Target, a cold shock domain-containing protein from an Omnitrophica bacterium: MEKGTVKSYDKNCGMGMISRSSEVDVKFYADSIVGRDRVSLTQGDLVWFEVDSIKNLHIAINIRKA

Starting antibody variable domains: VH: QVQLVESGPEMRKPGESLKISCKTSGYIDSDSASAWVRQLPGKGLQWMGIIFMDHGYTRYHPSVQGHVTMSTDSSLTTAYLQWSSLKASDTGIYYCARFEPSDNPKKYSPSWGQGTLVTVSS VL: DIQLTQSPDSLAVSLGERATINCKSSQSLLYEGYGYYFLAWYQHKSGQPPKLLFFWGSTRASGVSDRFSGSGSGTDFTLTIDNLQAEDVALYYCQHYYGLIRNFGQGTKLEIK

Modelled complex:
Amino acid sequence: MEKGTVKSYDKNCGMGMISRSSEVDVKFYADSIVGRDRVSLTQGDLVWFEVDSIKNLHIAINIRKA
Amino acid sequence: QVQLVESGPEMRKPGESLKISCKTSGYIDSDSASAWVRQLPGKGLQWMGIIFMDHGYTRYHPSVQGHVTMSTDSSLTTAYLQWSSLKASDTGIYYCARFEPSDNPKKYSPSWGQGTLVTVSS
Amino acid sequence: DIQLTQSPDSLAVSLGERATINCKSSQSLLYEGYGYYFLAWYQHKSGQPPKLLFFWGSTRASGVSDRFSGSGSGTDFTLTIDNLQAEDVALYYCQHYYGLIRNFGQGTKLEIK
């Protein structure tokens, strides 16, 4: 479980980026955002998330507003 | 504006494989996504899924999960839709769509291919 | 997943009159804080790709006649075609883009009465 800031979220494509203070940015996809936050999430929001590294994909999952 | 050109009509028998394509002309944004939409006989438009061109992240509609595969080429110009074993019920018209990223929240303008007729019969 | 239900399944309308097509979503499509909805309308004619009419609920796509209007809020959306013309004969679909599984409504067939 990590904390980061939404750097970008393009709702047309359904893809975005989360910045982390001491790690590289991580991509996320709309369907990895939990519940109603999927539509309200915007640049600058603080989020909790996990990094899915099991499948050789480094993407954020289980994303929710902090 | 990007233009999308799909591969030509295909005729197959049940159990055969098939790979159809959707090629983009013009500028390619690595953050773009391609989607496939089908129309089966007597049915409306059905969303099949979306693939992100740069990294291949894919989300299938549950109705086609496990039956089709979406992929891209290394040049990011072409999206593919593939069956390892076609069914007669796969007969239909398959459209591709392309979504480009935008900084304008009021902009929404997907591009569409012309459609590929796939006929699967004994 | 969000389901869209259109009504009617088909309708016939006289030239010059108004056609009304409804779309109902199984859950709200509201973009909180912005007043937009994750809903588009398409026209689909045989032998052609789908043509975007409206997006964000009521925003007209480029090149779409002002005879068409999109309205609604929350879960209930309406496409209206005023002064119906022969070229308006087509199938019409609502579609949501709330996420990555972007279901269409079942479609509405519009004919000239």
């Amino acid at each position: 479980m990590e904390k980061g800031t939404v750097k970008s979220y393009d709702k047309n494509c359904g893809m975005g980026m989360i910045s982390r203070s001491s790690e590289v940015d991580v991509k996320f996809y709309a369907d990895s955002i939990v519940g109603r936050d999927r539509v309200s999430l915007t640049q600058g929001d603080l989020v909790w998330f996990e990094v899915d590294s099991i499948k050789n994909l480094h993407i954020a999952i289980n994303i929710r507003k902090a | 504006q990007v233009q999308l050109v799909e591969s030509g009509p295909e005729m197959r028998k049940p159990g055969e494989s098939l790979k159809i394509s959707c090629k983009t002309s013009g500028y390619i944004d690595s953050d773009s996504a391609s989607a496939w939409v089908r129309q089966l006989p007597g049915k409306g438009l059905q969303w099949m899924g979306i693939i992100f061109m740069d990294h291949g992240y894919t989300r299938y509609h549950p109705s086609v999960q496990g039956h089709v595969t979406m992929s891209t080429d290394s040049s990011l110009t072409t999206a593919y839709l593939q069956w390892s074993s076609l069914k007669a019920s796969d007969t239909g018209i398959y459209y591709c769509a392309r979504f480009e990223p935008s900084d304008n929240p009021k902009k929404y303008s997907p591009s569409w291919g012309q459609g590929t007729l796939v006929t699967v019969s004994s | 997943d969000i389901q869209l239900t259109q009504s009617p399944d088909s309708l016939a309308v006289s030239l010059g009159e108004r056609a009304t097509i409804n779309c109902k979503s199984s859950q709200s499509l509201l973009y909180e804080g912005y007043g937009y909805y994750f809903l588009a309308w398409y026209q689909h004619k045989s032998g052609q790709p789908p043509k975007l009419l409206f997006f964000w609920g009521s925003t007209r796509a480029s090149g779409v006649s002002d005879r068409f209007s999109g309205s609604g809020s929350g879960t209930d959306f309406t496409l209206t075609i005023d002064n119906l013309q022969a070229e308006d004969v087509a199938l019409y679909y609502c579609q949501h883009y709330y996420g990555l599984i972007r279901n269409f409504g079942q479609g509405t067939k519009l004919e000239i009465k």

Numbering runs sequentially along each chain. The heavy chain meets target strand residues Met15, Lys27 and Tyr29, the light chain reaches target Lys11, Arg38 and Val39, and both touch target Asn12 and Asp31. All structures and binding outcomes here come from computer models, with nothing measured. Each mutant is built on and compared with the running best, initially the starting design.

Q: With light-chain tyrosine 31 to glutamine and arginine 102 to leucine, is the mutant predicted to hold onto the target as well as before?

A: No, far less well. Light-chain Tyr31 packs against and hydrogen-bonds to target Lys11, while Arg102 bonds to the backbone of target Asn12, which leucine's side chain cannot do. The mutant has no reliable modelled placement, so its contacts are unknown and neither swap can be singled out.

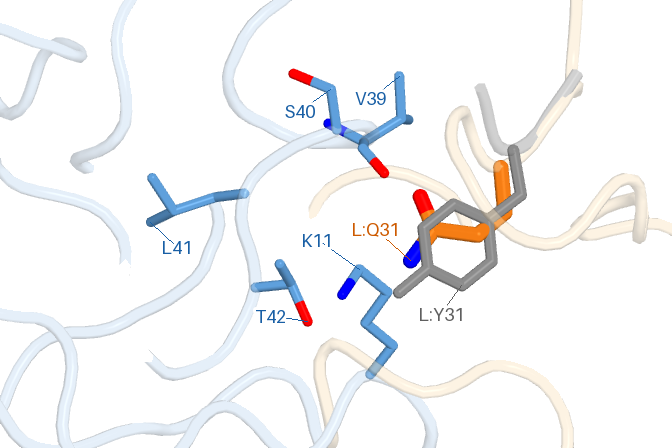
Light-chain tyrosine 31 to glutamine, overlaid on the earlier pose near target Lys11 and Val39, with the old side chain gray, the new orange and target residues blue. Here and below, any dashes link polar atoms that lie close in one sampled model; the text goes by what most predictions agree on, which may be fewer bonds.

Q: Do light-chain tyrosine 98 to phenylalanine and arginine 102 to serine raise or lower predicted affinity?

A: They lower it. Light-chain Tyr98, in CDR-L3, rests against target Arg38 and Val39, and phenylalanine keeps its ring without the hydroxyl. Serine may be too short to reach target Asn12. Placement is again uncertain; replacing Arg102 is the common thread, though it never changes alone.

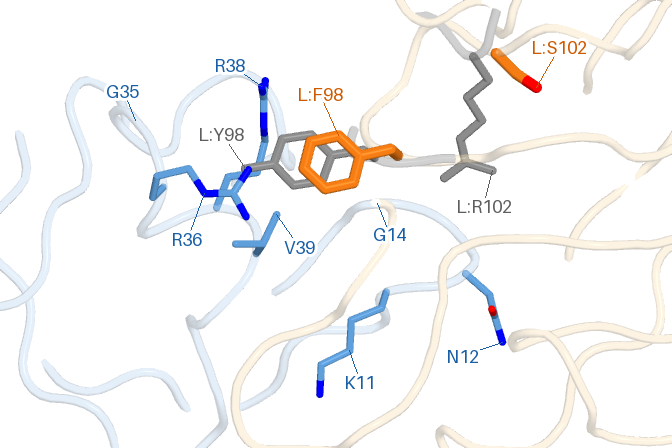
Light-chain tyrosine 98 to phenylalanine and arginine 102 to serine, with target Asn12, Arg38 and Val39.

Q: True or false: heavy-chain tyrosine 108 to phenylalanine with light-chain tyrosine 31 to aspartate would cost some predicted binding.

A: False; it gains binding and becomes the running best. Heavy-chain Phe108 lies against target Asn12 as tyrosine did. Light-chain Asp31, in CDR-L1, trades a hydrogen bond for a salt bridge with target Lys11, a natural pairing of opposite charges. Light-chain Tyr34 also gains packing on that lysine, and Glu32 bonds backbone to backbone with target Val39. Either swap could contribute.

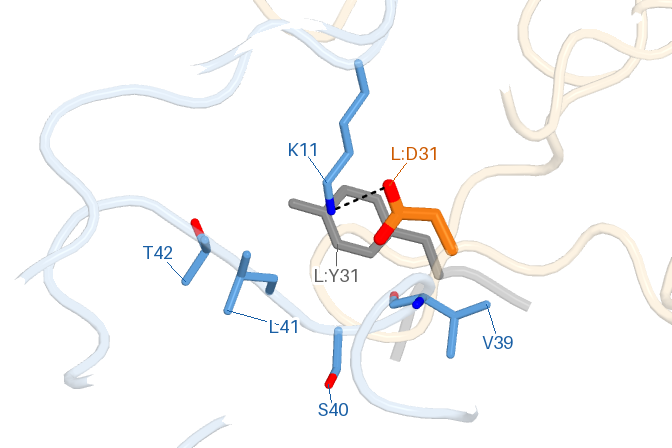
Light-chain tyrosine 31 to aspartate, with target Lys11 and Val39.

Q: Do heavy-chain phenylalanine 108 to proline and light-chain leucine 100 to phenylalanine make the binder stickier in the model?

A: No, much less sticky, with no dependable pose. Light-chain Leu100 fits against target Gly14 and Asp31, bonding to the latter through its backbone. A ring might crowd that spot, while proline could distort CDR-H3 beside target Asn12.

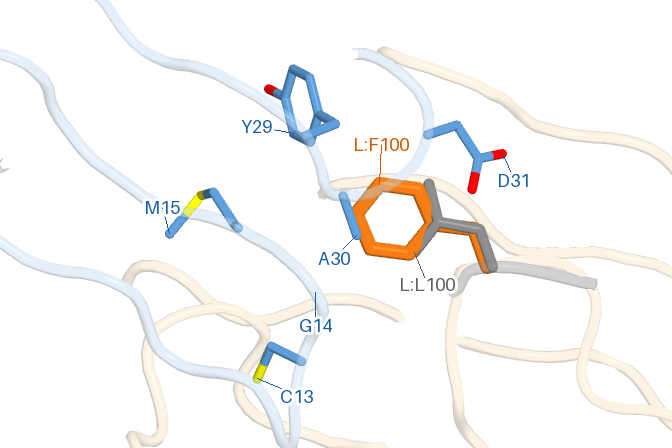
Light-chain leucine 100 to phenylalanine, overlaid on the earlier pose near target Gly14 and Asp31.

Q: Where is heavy-chain phenylalanine 99 to leucine predicted to land relative to the running best?

A: Far above it, and the swap is carried forward. Heavy-chain Phe99 only grazes target Asn12 and Cys13, and leucine grazes just Cys13. The larger changes lie elsewhere: a backbone hydrogen bond to target Asn12 shifts from heavy-chain Lys107 to Pro105, and light-chain Trp56 settles against target Lys11 and Asn12. The smaller side chain may let neighboring loops seat better.

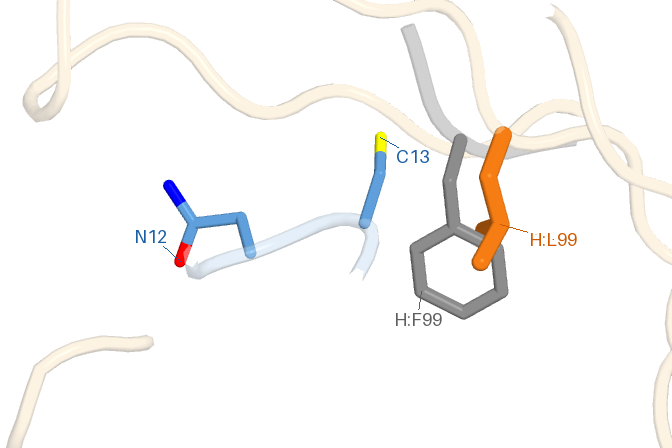
Heavy-chain phenylalanine 99 to leucine, with target Asn12 and Cys13.

Q: Choose one label for the predicted effect of heavy-chain lysine 107 to isoleucine with phenylalanine 108 to methionine: beneficial, detrimental or neutral.

A: Detrimental. Heavy-chain Ile107 gains a backbone hydrogen bond to target Asn12, which lysine only brushes, and Met108 keeps the packing there. However, light-chain Tyr97 loses its hydrogen bond to that asparagine, so one new bond does not guarantee a better interface.

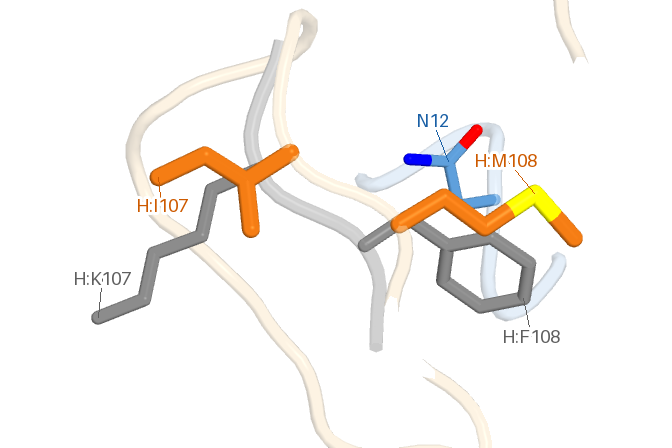
Heavy-chain lysine 107 to isoleucine and phenylalanine 108 to methionine, with target Asn12.

Q: With heavy-chain phenylalanine 108 to methionine alone, does the modelled binder hold on as well as before?

A: No, less well. Methionine still touches target Asn12, but the light-chain Tyr97 bond disappears again. This swap suffices for a loss, perhaps because a flexible side chain supports the pocket less well than a flat ring.

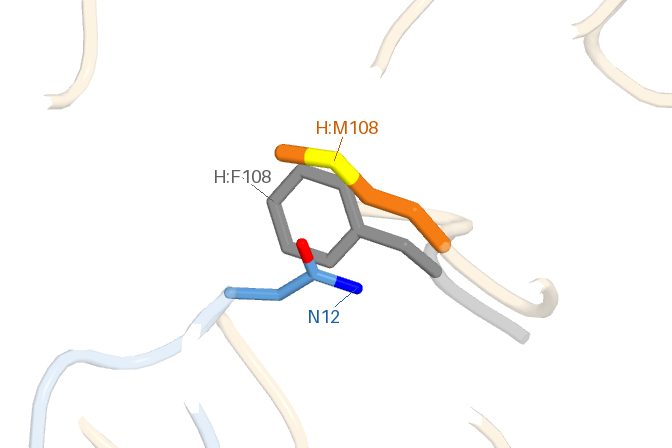
Heavy-chain phenylalanine 108 to methionine, with target Asn12.

Q: Does heavy-chain phenylalanine 108 to tyrosine gain or lose predicted affinity?

A: It loses affinity. The original tyrosine keeps the packing on target Asn12, yet light-chain Tyr97 again gives up its bond. A ring alone is evidently insufficient, and the hydroxyl may disturb the fit. This suggests that Phe108 contributed to the earlier paired gain.

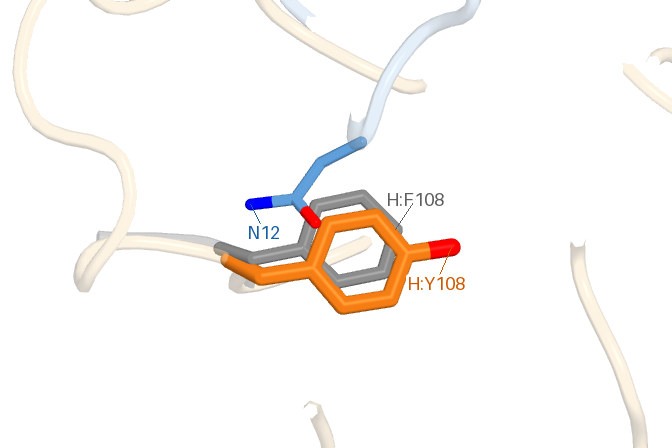
Heavy-chain phenylalanine 108 to tyrosine, with target Asn12.

Q: True or false: heavy-chain aspartate 31 to asparagine with phenylalanine 108 to methionine is expected to cost some binding.

A: True, binding is lost. In CDR-H1, uncharged Asn31 still lies against target Met15, but the salt bridge to target Lys27 becomes a hydrogen bond. Target Asn12 keeps its packing with heavy-chain 108, gains a backbone bond from heavy-chain Lys107 and loses light-chain Tyr97's bond. Since Met108 is unfavorable alone, the cost of removing the charge is unclear.

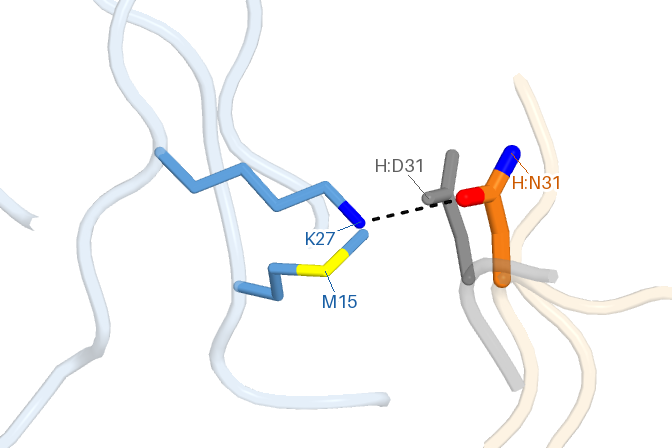
Heavy-chain aspartate 31 to asparagine, with target Met15 and Lys27.

Q: Are heavy-chain phenylalanine 52 to glycine and light-chain leucine 100 to serine predicted to make the binder stickier?

A: No, less sticky. Heavy-chain Phe52, in CDR-H2, covers target Met15 and Tyr29, whereas glycine scarcely reaches Tyr29. Heavy-chain Ala33 and Pro101 take up contact with Met15, while heavy-chain Asp31 loses it and exchanges its target Lys27 salt bridge for a backbone bond. Light-chain Ser100 adds a hydrogen bond to target Asp31 but gives up leucine's packing. Lost nonpolar surface at either position could explain the decline.

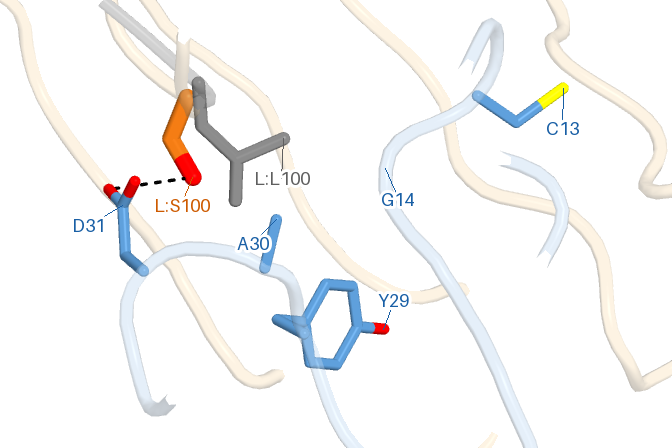
Light-chain leucine 100 to serine, with target Gly14 and Asp31.

Q: Where does heavy-chain serine 30 to arginine land against the running best in predicted binding?

A: On par, so it is not kept. Neither side chain makes lasting contact with the target from this CDR-H1 position. Heavy-chain Asp54 loses its salt bridge to target Lys27 without evident cost, perhaps because heavy-chain Asp31 still pairs with that lysine.

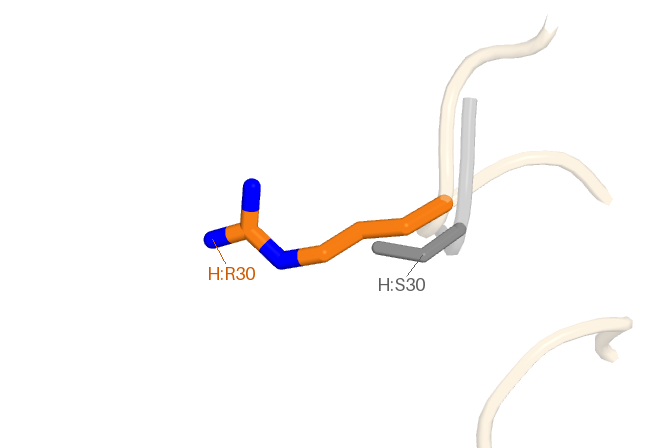
Heavy-chain serine 30 to arginine, with no target residue near enough to draw.

Q: Is heavy-chain serine 34 to isoleucine predicted to be beneficial, detrimental or neutral?

A: Neutral, and the running best stands. This CDR-H1 position has no consistent target contact either way. Heavy-chain Pro101 picks up packing on target Asp10 and Met15, but the extra contact brings no clear benefit.

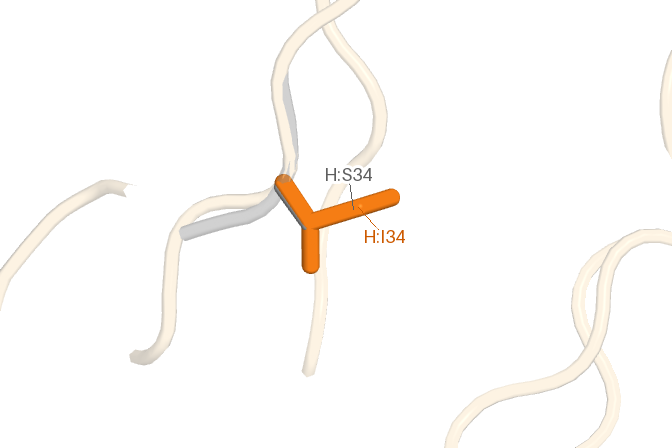
Heavy-chain serine 34 to isoleucine, with no target residue within drawing range.

Q: With heavy-chain lysine 107 to isoleucine alone, is the binder expected to hold on as well as before?

A: Yes, about as well, though the swap is not adopted. Both residues merely skim target Asn12, so the charge seems dispensable. This points to Met108 as the liability when the two were combined.

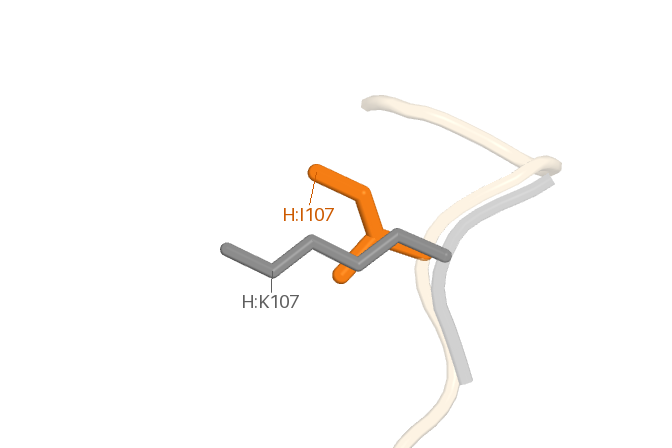
Heavy-chain lysine 107 to isoleucine, with target Asn12.

Q: Does the mutant with light-chain glutamate 32 to serine and tryptophan 56 to leucine gain or lose modelled affinity?

A: It loses affinity. Light-chain Ser32 hardly meets target Val39 and Ser40, losing glutamate's packing and backbone bond. In CDR-L2, leucine cannot match tryptophan's broad contact with target Lys11 and Asn12. Light-chain Tyr97 also loses its bond, although heavy-chain Pro101 gains contact with target Met15. Either reduction in size could be responsible.

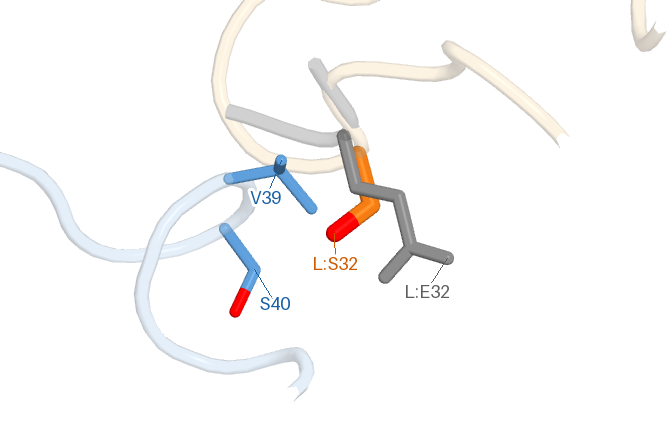
Light-chain glutamate 32 to serine, with target Val39 and Ser40.

Q: True or false: light-chain tyrosine 98 to leucine would cost some predicted binding.

A: False; binding is retained, leaving the running best unchanged. Leucine lies against target Arg38 and Val39 as tyrosine does, and light-chain Trp56 adds a hydrogen bond to target Asn12. Nonpolar bulk seems sufficient here, which casts further suspicion on losing light-chain Arg102 in the earlier mutant carrying Phe98.

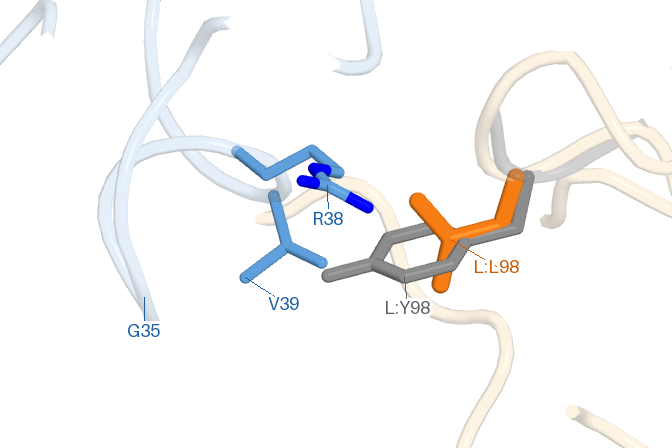
Light-chain tyrosine 98 to leucine, with target Arg38 and Val39.

Q: Does light-chain tyrosine 97 to phenylalanine make the modelled binder stickier?

A: No, about equally sticky, so tyrosine stays. Without the hydroxyl, this CDR-L3 residue loses its hydrogen bond and most of its contact with target Asn12. Light-chain Trp56 switches from packing to hydrogen-bonding with that asparagine, possibly compensating. Losing the Tyr97 bond therefore may not by itself explain the earlier declines.

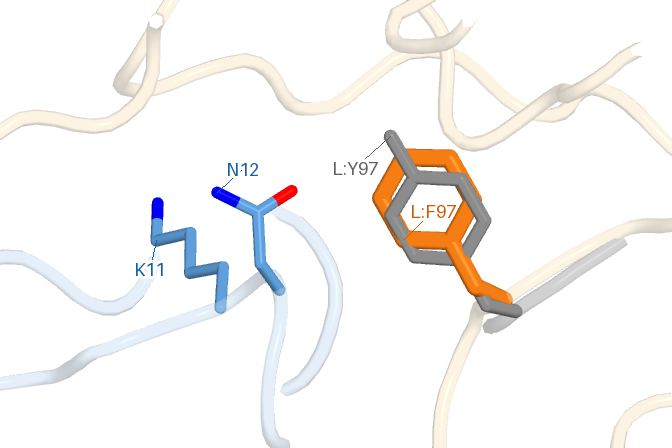
Light-chain tyrosine 97 to phenylalanine, with target Lys11 and Asn12.

Q: Where do predictions place heavy-chain phenylalanine 108 to threonine with light-chain leucine 100 to histidine, relative to the running best?

A: Far below it. Heavy-chain Thr108 touches and hydrogen-bonds to target Asn12, but heavy-chain Pro105 and light-chain Tyr97 both lose their bonds there. Light-chain His100 bonds to the target Gly14 backbone and extends its packing to target Tyr29, while losing the backbone bond to target Asp31. The new polar contacts seem poor substitutes, though the two swaps cannot be separated.

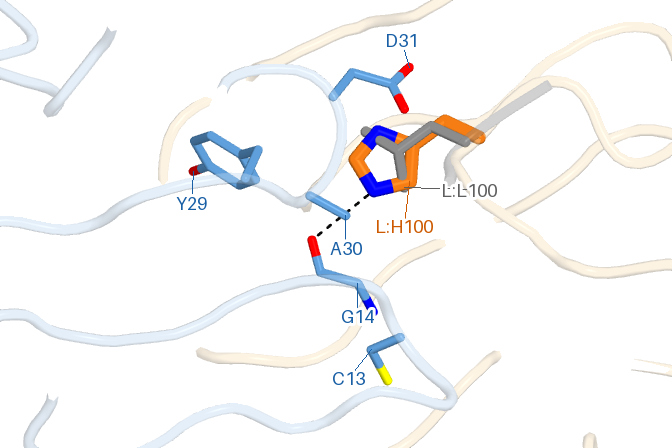
Light-chain leucine 100 to histidine, with target Gly14, Tyr29 and Asp31.

Q: Which label fits the predicted effect of light-chain glycine 33 to aspartate: beneficial, detrimental or neutral?

A: Detrimental. Glycine lightly touches the target around Val39, whereas aspartate presses on target Ser40. Light-chain Tyr34 gains a bond to target Thr42 and Phe38 gains contact with target Val39, but light-chain Glu32 loses its backbone bond and packing there, and light-chain Asp31 no longer packs on target Lys11. CDR-L1 may need glycine's small size or flexibility.

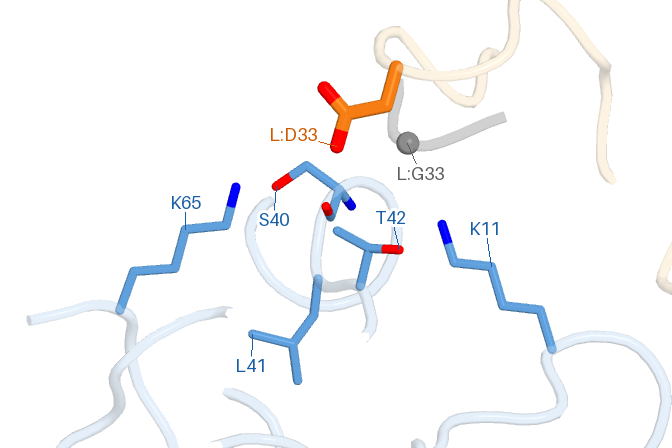
Light-chain glycine 33 to aspartate, with target Lys11, Ser40 and Thr42.

The overall best carries heavy-chain phenylalanine 99 to leucine, heavy-chain tyrosine 108 to phenylalanine and light-chain tyrosine 31 to aspartate. It is predicted to bind far better than the start, with a confidently modelled interface.

Final design: VH: QVQLVESGPEMRKPGESLKISCKTSGYIDSDSASAWVRQLPGKGLQWMGIIFMDHGYTRYHPSVQGHVTMSTDSSLTTAYLQWSSLKASDTGIYYCARLEPSDNPKKFSPSWGQGTLVTVSS VL: DIQLTQSPDSLAVSLGERATINCKSSQSLLDEGYGYYFLAWYQHKSGQPPKLLFFWGSTRASGVSDRFSGSGSGTDFTLTIDNLQAEDVALYYCQHYYGLIRNFGQGTKLEIK

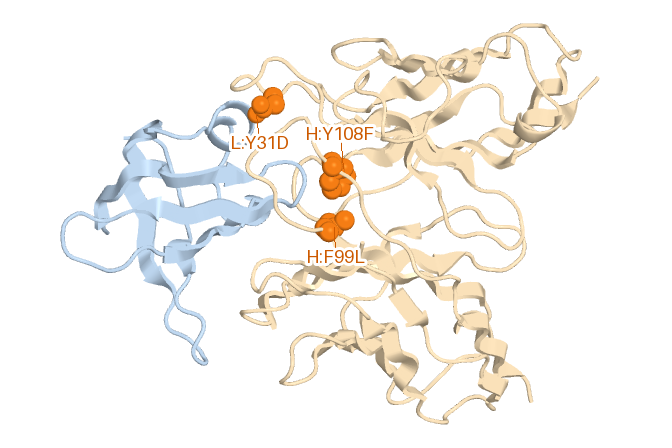
The whole final complex, with the target pale blue, the binder pale orange and side chains that differ from the start as orange spheres.

The predictions favor surrounding target Lys11 and Asn12. Lys11 takes an acidic partner, light-chain Asp31, with aromatic packing from light-chain Tyr34, Phe38 and Trp56. Around Asn12, they favor phenylalanine at heavy-chain 108, leucine over phenylalanine at nearby heavy-chain 99 and, less certainly, light-chain Arg102 reaching the target backbone.

Elsewhere, the favored design sets heavy-chain Phe52 and Tyr57 against target Tyr29, heavy-chain aspartates against target Lys27, and heavy-chain Arg59 and light-chain Leu100 against target Asp31, though none is tested alone. Target Arg38 and Val39 accept either tyrosine or leucine at light-chain 98, and heavy-chain 30, 34 and 107 tolerate the swaps tried.

The models argue against methionine or tyrosine at heavy-chain 108 and aspartate at light-chain 33. On the weaker evidence of paired swaps, they also discourage replacing light-chain Leu100 or shrinking heavy-chain Phe52, light-chain Glu32 or light-chain Trp56.